Q: The target is a bacterial PTS system protein, possibly a single domain of it: MDYRKIADEIIKNIGGIENVKTLTHCMTRLRFVLKNEEKVNEKELRNISGVLGIARGMGQQQVVMGKKPGTNI
The starting binder is a nanobody, numbered sequentially along its chain: QVQLVESGGGLVQPGGSLRLSCVDSRSLISGNITNWYRQAPGKERELVAALFIPGVGNYADSVKGRFTISRDNAKNTVYLQMRDLKPEDTAVYYCNLGSDDYGGRSPWGQGTQVTVSS

Modelled complex:
């Protein structure tokens, strides 16, 4: 699995690092607090290898990943 | 509570380099997202570098090619190598861990001041 490509595609489709106020995670999800949620490309984000789904809640764009808790994601 | 300590800041001329360190006394850097943020006077804190996939740094466009985030798990340290520094890089720099499934991310530390001035 090409982790550089996966990371780059996630970042691209949430609007770039400049669009991120904070980035946190739990065991299965990345949690992005964004400056402009309209920059999210939901269709492309769902299609990224390793992304199981997306969700919004608690002021966050969430990206559901595989079960890799505590790794650098 | 997680306690991260930033260091390595200072006064540097434009074009200069600094390496910032983020040390975690509780060995929590391994296995967690660790990111660098900065806050310039009168501005909101902004994310500049993220290490959220193994071995893969992502950067704000304003610092891409000049900043490199890396991690040394044996020393429980995350680094931000800054090169070709510019006056707009002047800020207090903070590192921070992402939250786990039990909520909350680490508290913000005091940060380390980087000043780029001729």
């Amino acid at each position: 699995m090409d982790y550089r490509k996966i990371a780059d595609e996630i970042i691209k489709n949430i609007g770039g690092i400049e669009n991120v106020k904070t980035l946190t995670h739990c065991m299965t999800r990345l949690r992005f607090v964004l400056k402009n949620e309209e920059k999210v490309n939901e269709k492309e984000l769902r299609n990224i290898s390793g992304v199981l789904g997306i969700a919004r809640g608690m002021g966050q764009q969430q990206v559901v990943m595989g079960k890799k808790p505590g790794t650098n994601i | 509570q997680v306690q991260l300590v930033e260091s390595g800041g200072g006064l540097v001329q434009p074009g200069g380099s600094l390496r910032l360190s983020c040390v975690d006394s509780r060995s929590l850097i391994s296995g967690n997202i660790t990111n660098w943020y900065r806050q310039a006077p009168g501005k909101e804190r902004e994310l500049v570098a993220a290490l959220f996939i193994p071995g893969v740094g992502n950067y704000a466009d304003s610092v891409k090619g000049r900043f490199t985030i890396s991690r040394d798990n044996a020393k429980n340290t995350v680094y931000l190598q800054m090169r070709d520094l510019k006056p707009e890089d002047t800020a207090v720099y903070y590192c921070n861990l992402g939250s786990d499934d039990y909520g909350g991310r680490s508290p913000w530390g005091q940060g380390t001041q980087v000043t780029v001035s001729s």
How does it sit?

A: Every structure and binding effect here is computed, not measured. The binder's CDR1 and framework Tyr37 lie along the target's Thr22–His25 strand, with hydrogen bonds to Leu23 and His25. CDR2 covers the target helix bearing Tyr3, Arg4, Ala7 and Ile11, while framework Leu47, Ala60 and Asp61 meet the target around Ile17 and Glu18.

Q: The opening round is Tyr59Met, in CDR2, where the tyrosine grazes target Ile17. Better, worse or a tie?

A: A predicted tie, so the starting sequence remains the working design. Methionine also only grazes Ile17, suggesting that the ring contributes little.

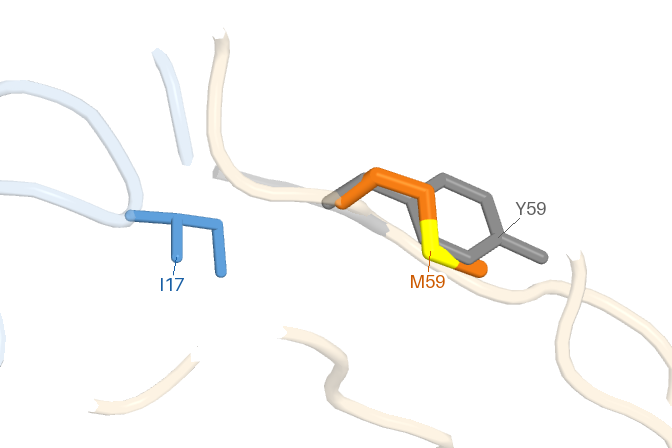
Tyr59Met beside target Ile17, with the old side chain gray, the new one orange and target residues blue. Each close-up shows one of several predicted models, with close polar atoms joined by dashes; the description keeps to bonds found in a majority of the models.

Q: In Ile33Trp+Gly57Ile, CDR1's Ile33 starts against target Leu23, Thr24 and His25, and CDR2's Gly57 has a backbone hydrogen bond to Arg4. Is binding lower or higher?

A: Lower, by prediction, and no reliable pose emerges. Both substitutions add bulk at the interface, so either might crowd it.

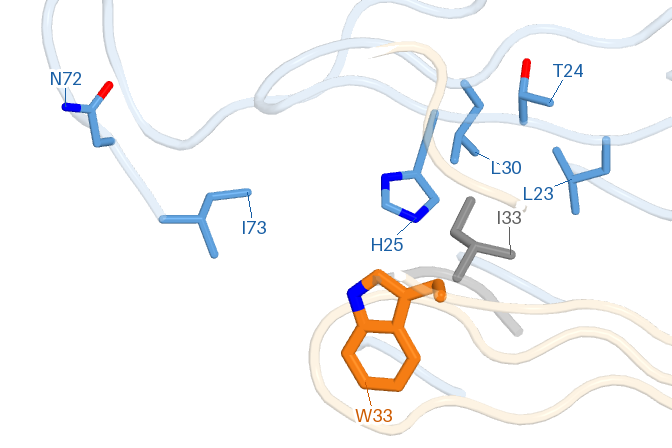
Ile33Trp with target Leu23, Thr24, His25 and Leu30.

Q: CDR1's Gly31 brushes target His25. How does Gly31Phe compare with the working design?

A: It is expected to bind about as well. The ring makes only glancing contact with His25, apparently finding nowhere to bury itself.

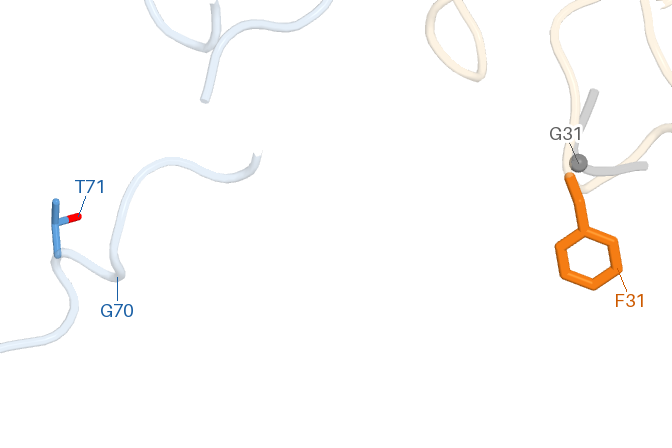
Gly31Phe with target Gly70 and Thr71.

Q: CDR3's Gly98 lightly touches target Leu23, Thr24 and His25. What is the verdict on Gly98Asp?

A: Much worse in the prediction, with no dependable pose. There may be too little room beside the strand for a side chain, particularly a charged one that needs water.

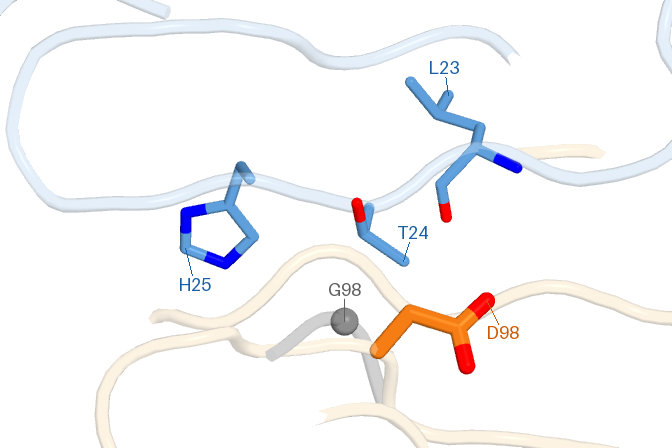
Gly98Asp near target Leu23, Thr24 and His25.

Q: CDR2's Pro54 rests on target Asn72. Does Pro54Glu lower or raise binding?

A: Neither; computed binding is essentially unchanged. Glutamate rests on target Tyr3 instead, perhaps trading one modest contact for another.

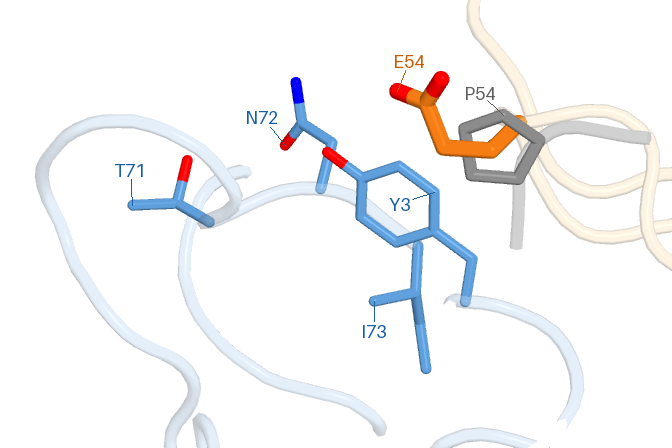
Pro54Glu with target Tyr3, Asn72 and Ile73.

Q: Ile33Leu+Gly98Ala changes two binder residues facing target Leu23–His25, the first closely and the second loosely. How does it bind?

A: More weakly than the working design, in the model. Ala98 forms a backbone hydrogen bond with His25, but Leu33 keeps only its His25 packing. Leucine's different branching may fit the strand less well, though the alanine could also be responsible.

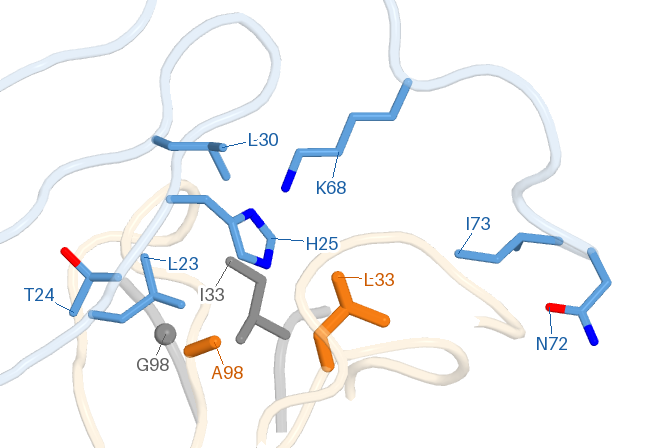
Ile33Leu+Gly98Ala with target Leu23, Thr24, His25 and Leu30.

Q: CDR1's Thr34 has no lasting contact with the target. Is Thr34Asn better, worse or level?

A: Far better by prediction, and it becomes the working design. Asn34 makes no lasting contact either, but the binder's Gly31 gains a backbone hydrogen bond to target Lys68, Ile33 reaches Pro69, and Phe52 reaches Ile10. The effect seems indirect, perhaps through the shape of CDR1.

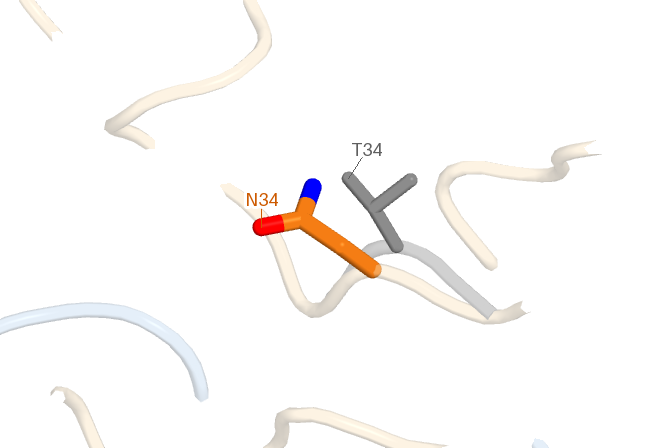
Thr34Asn, with no target residue near enough to draw.

Q: Next is Phe52Tyr+Val56Gly, in CDR2. Phe52 sits against target Ala7, Ile10, Ile11 and Leu30, with a backbone bond to Gly70; Val56 covers Tyr3, Arg4 and Ala7. Which way does binding move?

A: Predicted binding falls sharply, and the pose becomes uncertain. A hydroxyl may be costly in that nonpolar patch, and glycine removes a side chain from the helix. Their shares cannot be separated.

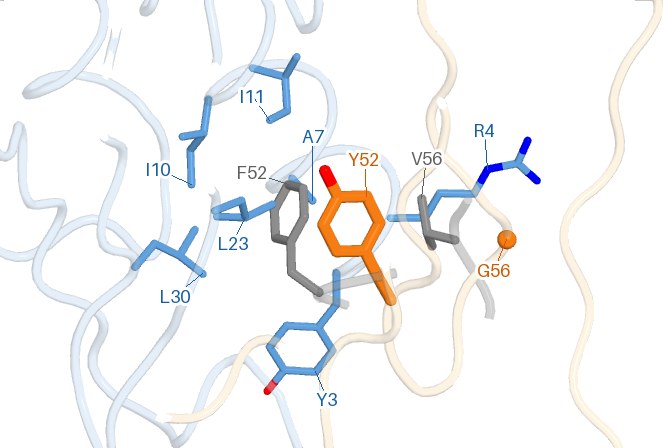
Phe52Tyr+Val56Gly with target Tyr3, Arg4, Ala7, Ile10, Ile11 and Leu30.

Q: Binder Gly31 now bonds to target Lys68, and Pro54 lies on Gly70 and Thr71. How does Gly31Ser+Pro54Asp compare?

A: It is modelled to bind much more weakly. Ser31 only skims His25, and Asp54 skims Tyr3. Binder Ile33 also loses Thr24 and Pro69, and Phe52 loses Ile10. Either substitution may undo the arrangement that came with Asn34.

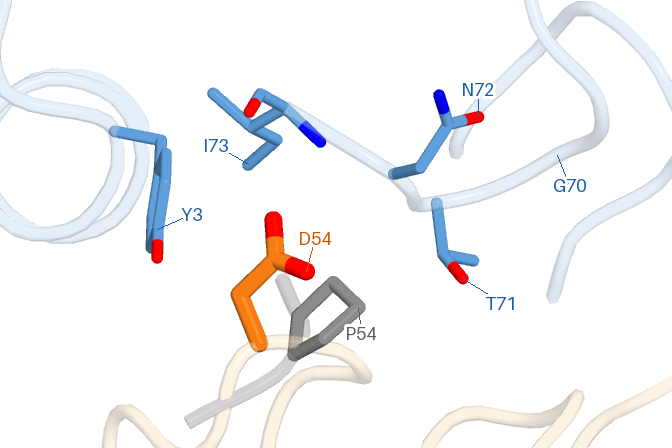
Pro54Asp with target Tyr3, Gly70, Thr71 and Asn72.

Q: Binder Gly98 now shares a backbone hydrogen bond with target His25. How does Gly98Trp rate?

A: Far worse, as computed, with no trustworthy pose. Since both aspartate and tryptophan upset the complex while the alanine variant keeps a pose, space is probably the limit.

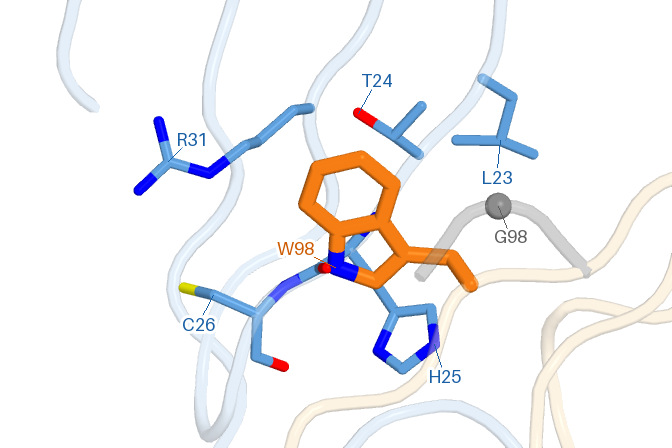
Gly98Trp laid onto the earlier design's pose, beside target Leu23–Cys26 and Arg31.

Q: In CDR2, Pro54 contacts target Gly70 and Thr71, and Asn58 contacts Ile11 and Ile17. Is binding lower or higher with Pro54Ser+Asn58Val?

A: Much higher, by prediction, and both substitutions join the working design. Ser54 meets Tyr3 and Ile73, hydrogen bonding to Ile73's backbone through both its own backbone and its hydroxyl; proline has neither donor. Val58 gives the same isoleucines a nonpolar partner. Binder Phe52 gains Ile73, although Gly31 loses Lys68 and Ile33 loses Leu23 and Thr24. Both changes plausibly help, but neither is tested alone.

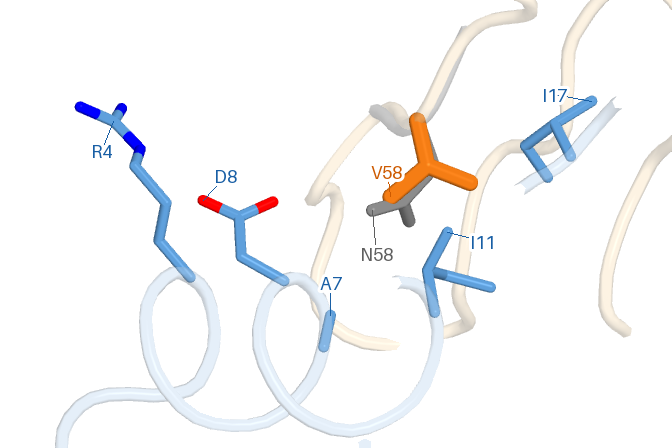
Asn58Val with target Ala7, Asp8, Ile11 and Ile17.

Q: Ala50Gly+Ser54Asp alters CDR2's Ala50, which just touches target Leu23, and the serine bonded to Ile73. How does it bind?

A: Far more weakly, the prediction says. Gly50 has no lasting contact, and Asp54 lies on Tyr3 and Asn72 without the Ile73 bonds. Binder Ile33 regains Leu23, but Phe52 loses Leu30. The missing bonds are a plausible cause, though glycine may also loosen CDR2.

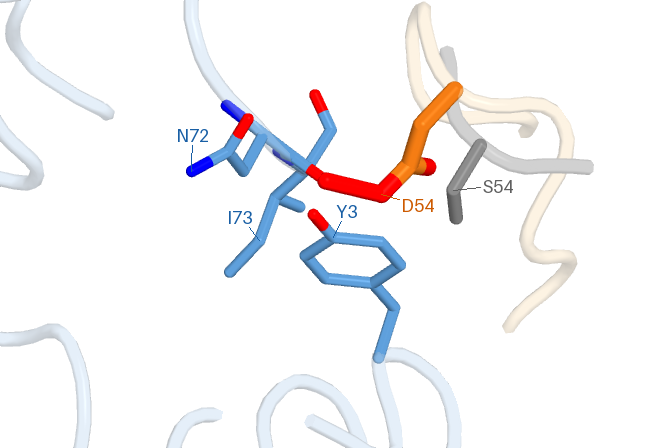
Ser54Asp with target Tyr3, Asn72 and Ile73.

Q: CDR3's Ser99 grazes target His25. Is Ser99Asp a gain, a loss or a tie?

A: A computed tie, so serine stays. Asp99 is just as peripheral. Its neighbour Asp100 gains contact with target Thr24 and a hydrogen bond to Gln60, without evident benefit.

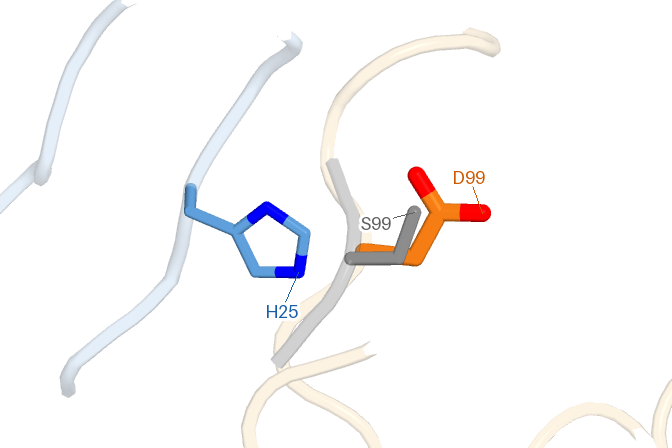
Ser99Asp beside target His25.

Q: Binder Phe52 now touches target Ala7, Leu23, Leu30 and Ile73, while Ser54 holds Tyr3 and Ile73. Does Phe52Tyr+Ser54Val lower or raise binding?

A: It lowers predicted binding. Tyr52 loses Leu23, and Val54 keeps the backbone bond to Ile73 but has no hydroxyl for the other. Elsewhere, binder Ile33 gains Leu23, Ile53 gains Ile73, and Val58 trades Ile17 for Ala7. An added hydroxyl at 52 or a missing one at 54 could explain the drop.

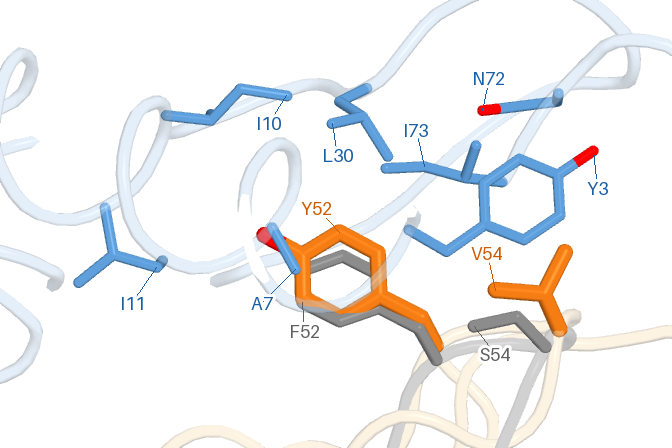
Phe52Tyr+Ser54Val with target Tyr3, Ala7, Leu30 and Ile73.

Q: Binder Val58 bridges target Ile11 and Ile17, and Ser99 brushes His25. How does Val58Leu+Ser99Asp compare?

A: Weaker binding is expected. Leu58 shifts to Ala7 and Ile11, while binder Ala60 loses Ile17 and Phe52 loses Leu30. Asp99 brings the same Asp100 contacts as before. Since Ser99Asp alone ties, the larger leucine is the likely cause.

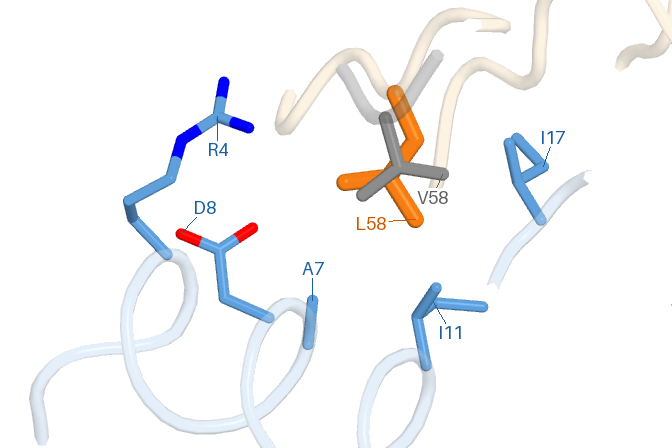
Val58Leu with target Ala7, Ile11 and Ile17.

Q: And Val58Thr alone, at that site between target Ile11 and Ile17: better, worse or even?

A: Worse, by prediction. Threonine touches both isoleucines and has nearly valine's shape, so the cost probably comes from placing a hydroxyl against nonpolar side chains.

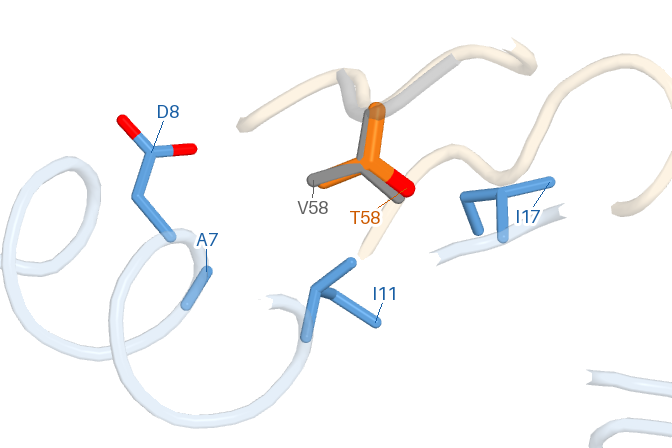
Val58Thr with target Ala7, Asp8, Ile11 and Ile17.

Q: Which design comes out best overall?

A: The one carrying Thr34Asn+Pro54Ser+Asn58Val, which has a confidently modelled interface and is predicted to bind far better than the start: QVQLVESGGGLVQPGGSLRLSCVDSRSLISGNINNWYRQAPGKERELVAALFISGVGVYADSVKGRFTISRDNAKNTVYLQMRDLKPEDTAVYYCNLGSDDYGGRSPWGQGTQVTVSS

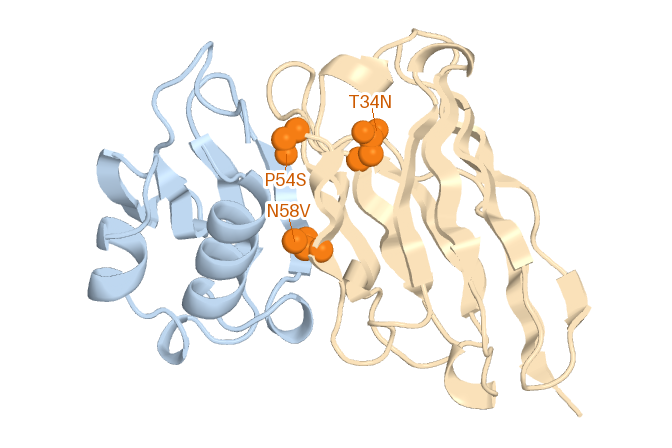
The whole final complex, with the target pale blue, the binder pale orange and side chains differing from the start as orange spheres.

Q: What does this target want from a binder?

A: The predictions favor hydrogen bonds along its strand and at Ile73, with well-fitted nonpolar side chains over its helices. Binder Asn32, Ile33, Asn35, Tyr37 and Gly98 hold the strand, and Asp100 adds a salt bridge to target Arg31. Asn34 appears to help indirectly.

In CDR2, they favor phenylalanine at 52 against target Ala7, Leu23, Leu30 and Ile73, and valine at 56 over Tyr3 and Arg4. Position 54 does best with a small hydrogen-bond donor for Ile73, and 58 with a compact, nonpolar side chain between Ile11 and Ile17.

They argue against bulk at 98 and against leucine or threonine at 58. Tyrosine at 52, aspartate at 54 and replacements for Ile33 also look unfavorable, though each appears only in paired substitutions. Single changes at the peripheral positions 31, 59 and 99 make little predicted difference.